Designing a nanobody against an IS200-like transposase domain

The binder covers a helix on the target, along with neighbouring loops and strands. The target is a bacterial transposase IS200-like domain-containing protein, and the binder is a nanobody. All structures and binding effects here are computed estimates that only experiments could confirm.

Target sequence: MSHTYAQNMIHVVFSTKDRRKSISLEFQPKMWAYSAAICKKQGIFVHAVGGMEDHVHFLIQVPPTMALAKAVLAIKSNSSRWANEEGHTFAWQQGCAPFSVSASIVPAVVRYIRDQKAHHRKMSFDEEFLVLLKKHGIEFDPNFVFG

Starting nanobody: QVQLVESGGGLVQAGDSLRLSCAASGRASGYPLMGWFRQALGKEREFVAVIALSSDVAYYTDSVKGRFTISRDNAKNTVYLQMNSLKPEDTAVYYCARGRVDPRYSISSEETYPYWGQGTQVTVSS

Computed backbone of the complex, before any changes:
Amino acid sequence: MSHTYAQNMIHVVFSTKDRRKSISLEFQPKMWAYSAAICKKQGIFVHAVGGMEDHVHFLIQVPPTMALAKAVLAIKSNSSRWANEEGHTFAWQQGCAPFSVSASIVPAVVRYIRDQKAHHRKMSFDEEFLVLLKKHGIEFDPNFVFG
Amino acid sequence: QVQLVESGGGLVQAGDSLRLSCAASGRASGYPLMGWFRQALGKEREFVAVIALSSDVAYYTDSVKGRFTISRDNAKNTVYLQMNSLKPEDTAVYYCARGRVDPRYSISSEETYPYWGQGTQVTVSS
């Protein structure tokens, strides 16, 4: 096969356990950088990672041979363990919200994820989540559980 | 404690409009979603609509899109459900609910909403 143009572009959102503000402003760059490194090691291409003190956004490209659940599990389990080893009291909330992303809107989603601090000066996570639901018009699976 | 009090239910004719109100009291700053569910006789309770209390952003079940509008009054801590073009199949007990995003559950799932009102009956006759 000369070329396979199969892409699973997913905007994934998940939160800290109980919506605790466990990702301090000082810790965020390290958490985002470490999470990106986890993705690279696992063969998951990360277009963007960003978030706030109580939630995170990823735009990732999951290989066709890898289940999304496996990708998210790898990110969550490794980042949680590392954060605790670094002296933070940290856990992710079970579950995630995946949103399929077409190639044509990737640059806009990347910008959105990189500008999270600006967005959340005026918008709560709950409001942001309803906006995402409206934009995508999709039901996501609430039983998508990762430890 | 959060208290939710519904009002505005009643008996109307098909094609009529009705406006439900849900007044919230108590401190609930961590629960910025308010919504409506309904339960018809012999059926499971189903999601109708939800609004973020800080904005006009709302989400609706398909069967009410274009007919029902959820809105809020910031000064009164009250959420409204304007129900237009009512049909007999809209007959149900309507419940106000309050919650917050939890990635374990769908926004349309009862588990998202730990706080509930007692319900108000809407009956639409043909």

Numbering runs sequentially along each chain, not by an antibody scheme. Every edit is in the binder, and each variant is built on and compared with the running best.

1. Problem: In CDR3, P103 rests on target S15 and G95. Is predicted binding diminished in the P103->K variant? Solution: Yes, greatly. No reliable binding geometry emerges, perhaps because this site cannot accommodate lysine's charge. The starting design remains the running best.

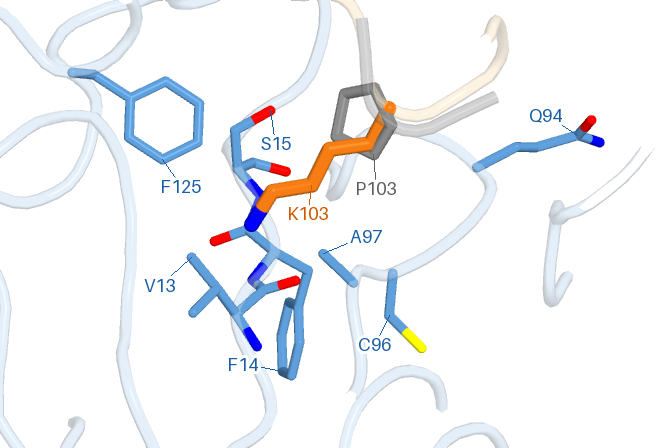
P103->K beside target F14, S15 and C96, with the old side chain gray, the new one orange and target residues blue. Dashes in these pictures mark polar contacts in a single prediction; the description keeps to bonds found in a majority of the models.

2. Problem: S55 in CDR2 hydrogen-bonds to target E127. Is the binder predicted to improve with S55->R? Solution: It appears not; little changes. Arginine forms a salt bridge with target E127, touches M123 and hydrogen-bonds to the K122 backbone. The cost of desolvating and immobilizing it may cancel these gains. The edit is not kept.

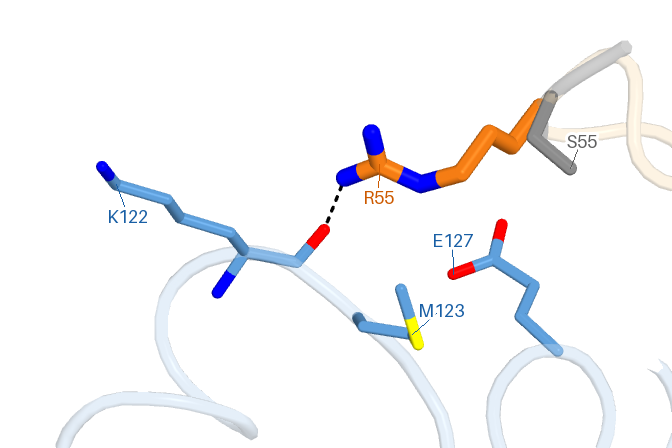
S55->R with target K122, M123 and E127.

3. Problem: P32 in CDR1 leans on target D126, and S54 in CDR2 hydrogen-bonds to target E127. Does P32->N/S54->H tend to improve or spoil modelled binding? Solution: It improves it greatly and becomes the running best. N32 hydrogen-bonds to target D126 through both backbone and side chain, which proline cannot do, while H54 only grazes E127. The new bonds are a plausible cause, though this variant cannot separate the edits.

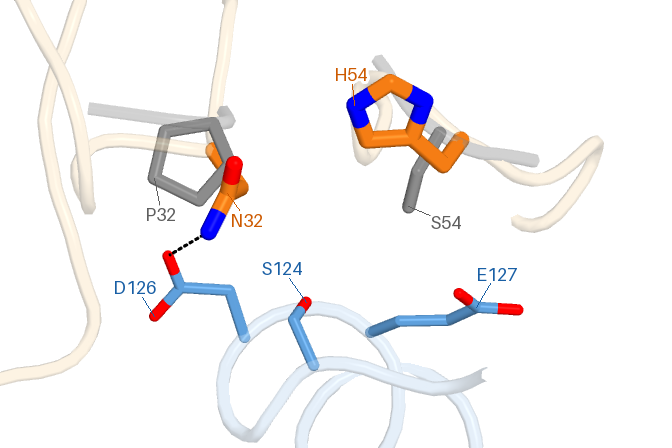
P32->N/S54->H with target S124, D126 and E127.

4. Problem: S55 touches target E127, and G99 in CDR3 brushes target D126. Is predicted binding diminished by S55->P/G99->R? Solution: Yes, severely, leaving no dependable model of the complex. Proline could distort CDR2, or arginine could crowd the space at glycine. Either may be responsible, and both are dropped.

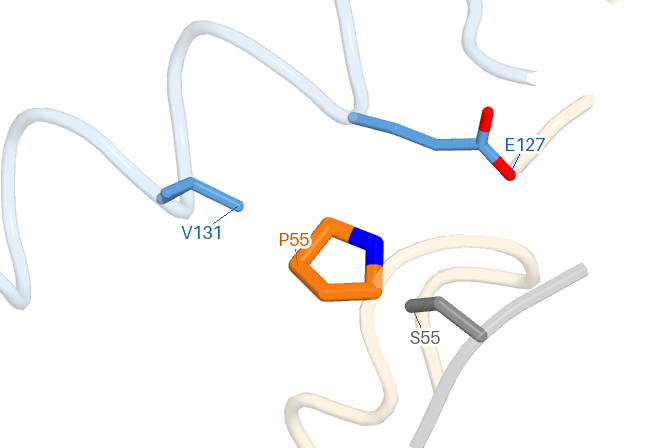
S55->P with target E127 and V131.

5. Problem: R104 in CDR3 lies against target Q93 and Q94. Does R104->Q improve the prediction? Solution: It appears not; the result is about level. Glutamine keeps the contact with target Q94. Binder D102 gains a hydrogen bond to target Q93, while binder P103 loses touch with Q93 and G95. The positive charge seems dispensable, but R104 stays.

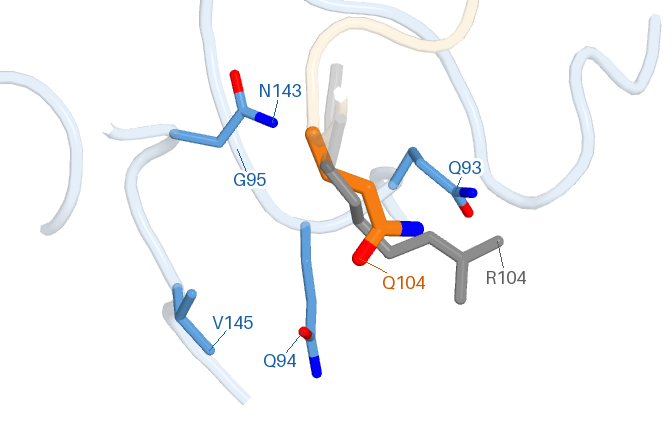
R104->Q with target Q93, Q94 and G95.

6. Problem: V50 in CDR2 lightly touches target L130. Would V50->D tend to help or spoil computed binding? Solution: It spoils it badly, and the binder cannot be placed with confidence. A carboxylate beside leucine probably gives up water without finding a polar partner. V50 stays.

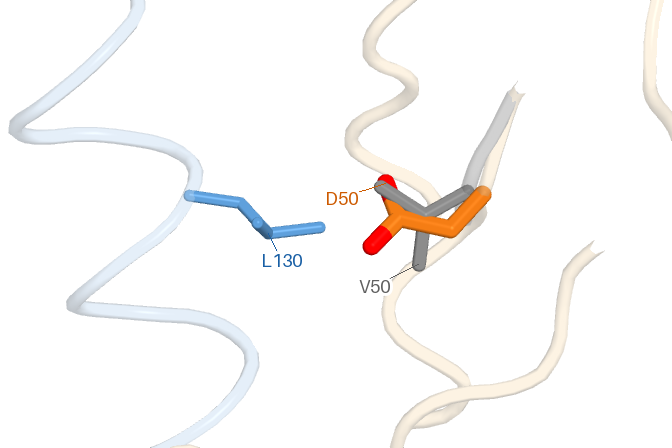
V50->D near target L130, with the variant laid onto the earlier design's pose.

7. Problem: Y59 in CDR2 rests on target L133 and K134 and hydrogen-bonds to their backbone. Is predicted binding diminished in the Y59->M variant? Solution: No; it is enhanced, giving a new running best. Methionine contacts target L133 and E139, and binder A58 gains a backbone hydrogen bond to target K134. The flexible side chain may let CDR2 settle more closely.

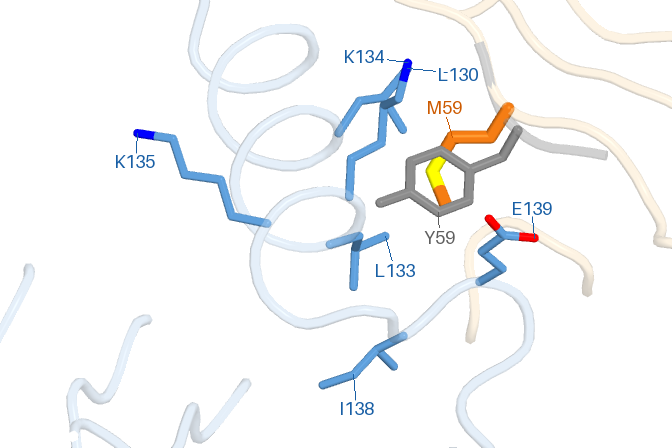
Y59->M with target L133, K134 and E139.

8. Problem: S106 in CDR3 just reaches target D141. Is the binder expected to improve with S106->Y? Solution: It appears not; predicted binding worsens. Tyrosine meets target F144, and binder M59 shifts from target E139 to F140. The bulky ring may displace the interface more than its new contact repays. S106 stays.

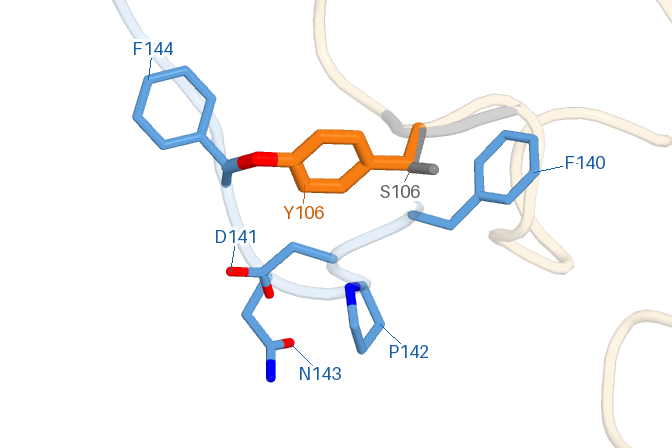
S106->Y with target F140, D141 and F144.

9. Problem: N32 hydrogen-bonds to target D126 and touches S124, while S106 skims target D141. Does N32->P/S106->D tend to improve or spoil predicted binding? Solution: It spoils it severely, with no trustworthy placement. Proline removes hydrogen-bond donors and aspartate brings negative charge near an acid, but their shares cannot be told apart here. Neither is kept.

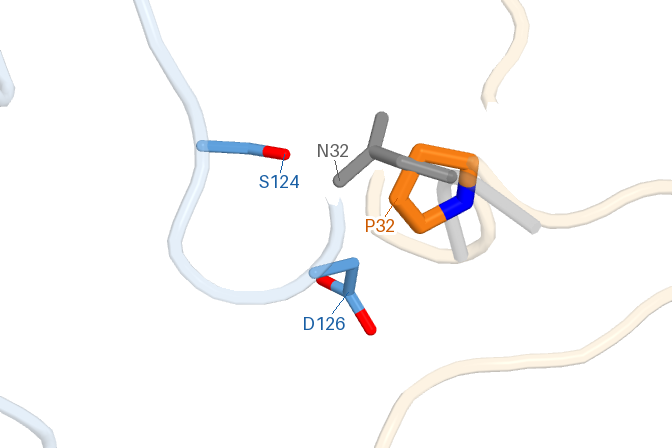
N32->P with target S124 and D126.

10. Problem: Y31 in CDR1 grazes target D126, and S108 in CDR3 sits against target F140. Is modelled binding diminished by Y31->L/S108->E? Solution: Yes, greatly, and the complex becomes uncertain. Glutamate may suit the aromatic neighbour poorly, or CDR1 may need its tyrosine. The cause is unresolved, and both edits are dropped.

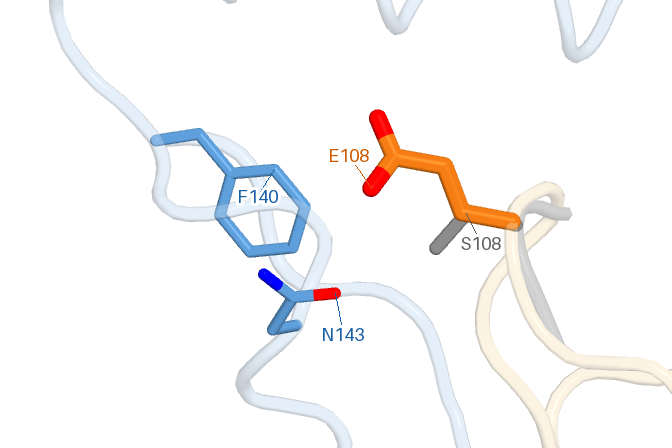
S108->E with target F140 and N143.

11. Problem: N32 touches target S124 and hydrogen-bonds to D126. Does N32->P alone improve the prediction? Solution: It appears not; predicted binding is far worse. Proline still touches target D126, but the hydrogen bonds and the S124 contact vanish. This isolates the value of asparagine and suggests it drove much of variant 3's gain. N32 stays.

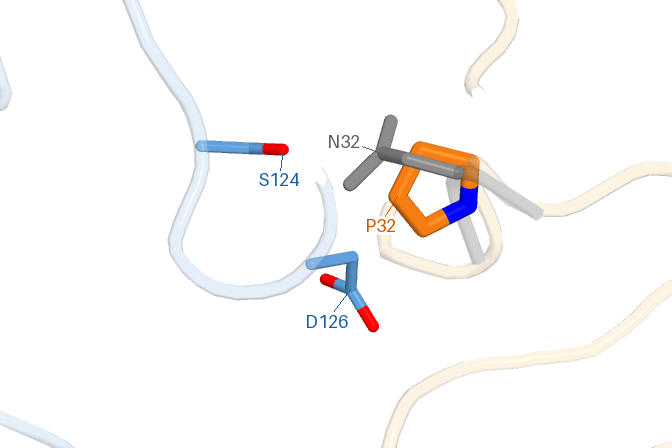
N32->P with target S124 and D126.

12. Problem: S106 has only slight contact with target D141. Would S106->D alone tend to improve or spoil computed binding? Solution: It spoils it badly. Aspartate lies against target D141, and binder N32 loses its backbone hydrogen bond to target D126. Repulsion between the acids may shift the binder. S106 stays, and each edit in variant 9 is evidently damaging by itself.

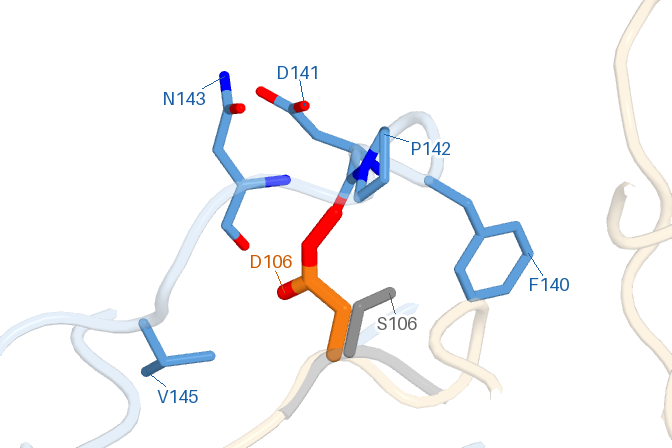
S106->D with target F140, D141 and P142.

13. Problem: I107 in CDR3 nestles against target F129, L130 and L133. Is predicted binding diminished in the I107->N variant? Solution: Yes, sharply, and no convincing binding mode remains. A polar amide is probably a poor replacement for isoleucine on this hydrophobic face of the helix. I107 stays.

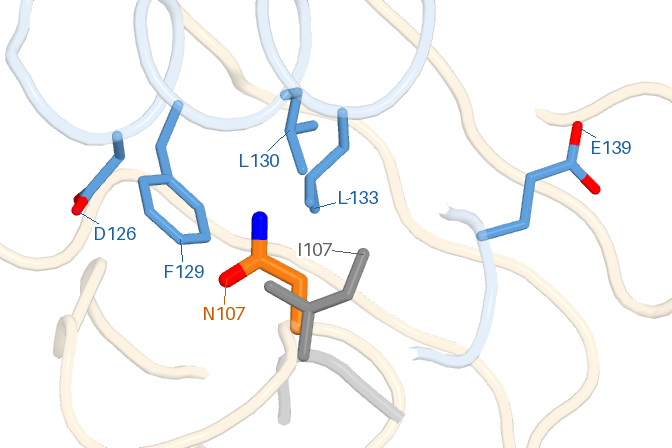
I107->N near target F129, L130 and L133, with the variant laid onto the earlier design's pose.

14. Problem: R104 contacts target Q93 and Q94. Is the binder predicted to improve with R104->I? Solution: It appears not; it fares far worse. Isoleucine touches target Q94 and V145, while binder D102 and P103 rearrange much as they do with glutamine, so the contacts hardly explain the loss. The site may prefer a long polar side chain to a branched hydrophobic one. R104 stays.

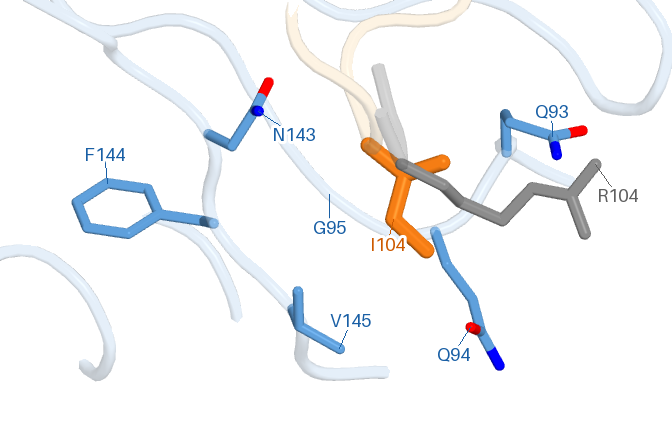
R104->I with target Q93, Q94 and V145.

15. Problem: P103 lies against target S15, Q93 and G95. Does P103->L tend to improve or spoil modelled binding? Solution: It tends to improve it, and becomes the running best. Leucine keeps target G95 and trades the other contacts for F14, C96 and F129. It appears to fill a largely nonpolar recess, which would also account for the poor result with lysine.

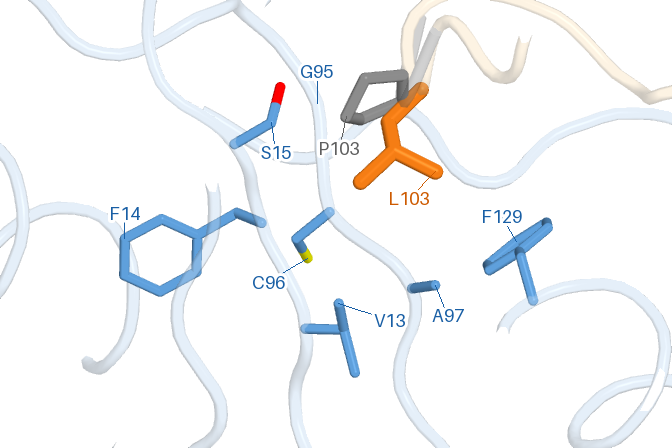
P103->L with target F14, G95, C96 and F129.

16. Problem: H54 makes marginal contact with target E127. Is predicted binding diminished by H54->N? Solution: No, it is about the same. Asparagine also only skims target E127, suggesting that this position contributes little. H54 stays.

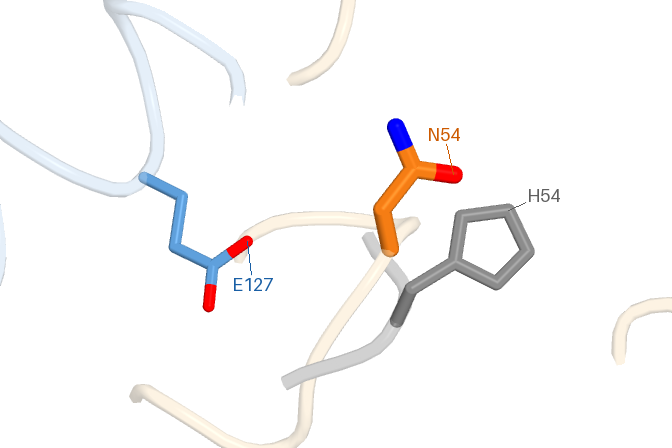
H54->N with target E127.

17. Problem: The A58 backbone hydrogen-bonds to target K134. V101 in CDR3 makes backbone hydrogen bonds to target R19 and D126 and fits against F125, D126 and F129. Does A58->Y/V101->W improve the prediction? Solution: It appears not; predicted binding is far worse, with no reliable arrangement of the chains. Tryptophan may overfill valine's niche, although tyrosine could also be responsible. Both are dropped.

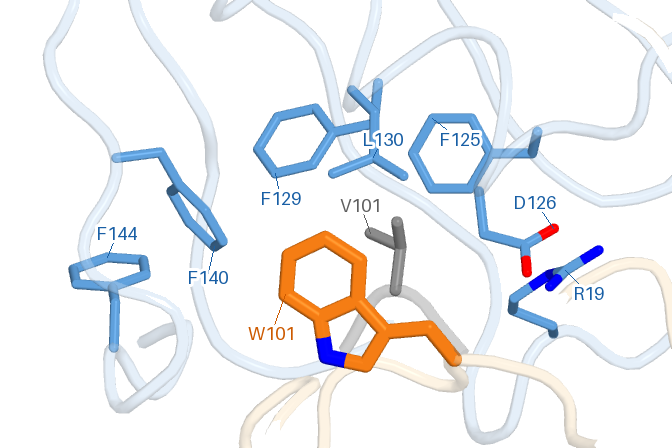
V101->W with target R19, F125, D126 and F129.

The overall best is variant 15, carrying P32->N/S54->H/Y59->M/P103->L. Its interface is modelled with confidence, and it is predicted to bind far better than the start.

Final nanobody: QVQLVESGGGLVQAGDSLRLSCAASGRASGYNLMGWFRQALGKEREFVAVIALHSDVAMYTDSVKGRFTISRDNAKNTVYLQMNSLKPEDTAVYYCARGRVDLRYSISSEETYPYWGQGTQVTVSS

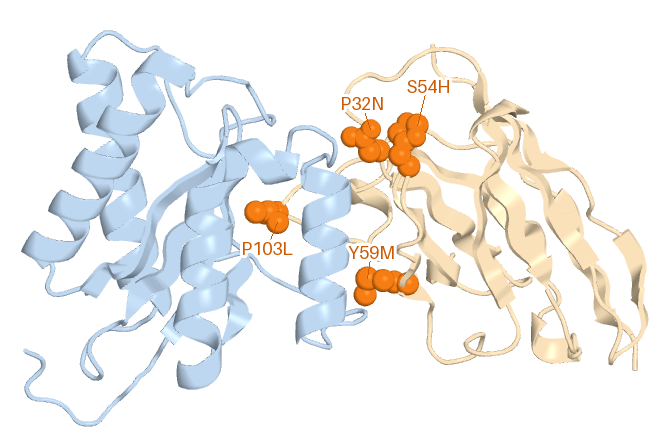
The whole final complex, with the target pale blue, the binder pale orange and side chains that differ from the start as orange spheres.

The predictions favor a binder that covers the target's hydrophobic patch and satisfies the polar groups around it. Binder L33, V50, V57 and I107 surround target L130, while V101, L103 and I107 meet target F129. Variants support nonpolar side chains at binder positions 50 and 107, leucine at 103 and methionine at 59, beside target L133. Target D126 is best served by a hydrogen-bond donor such as binder N32, alongside the backbone of V101.

At the edges, the predictions favor small, neutral serine at binder position 106 and a long polar residue at 104, while 54 and 55 allow some variation. They argue against charge at 50 or 103, asparagine at 107, proline at 32, isoleucine at 104, and an acid or bulky ring at 106.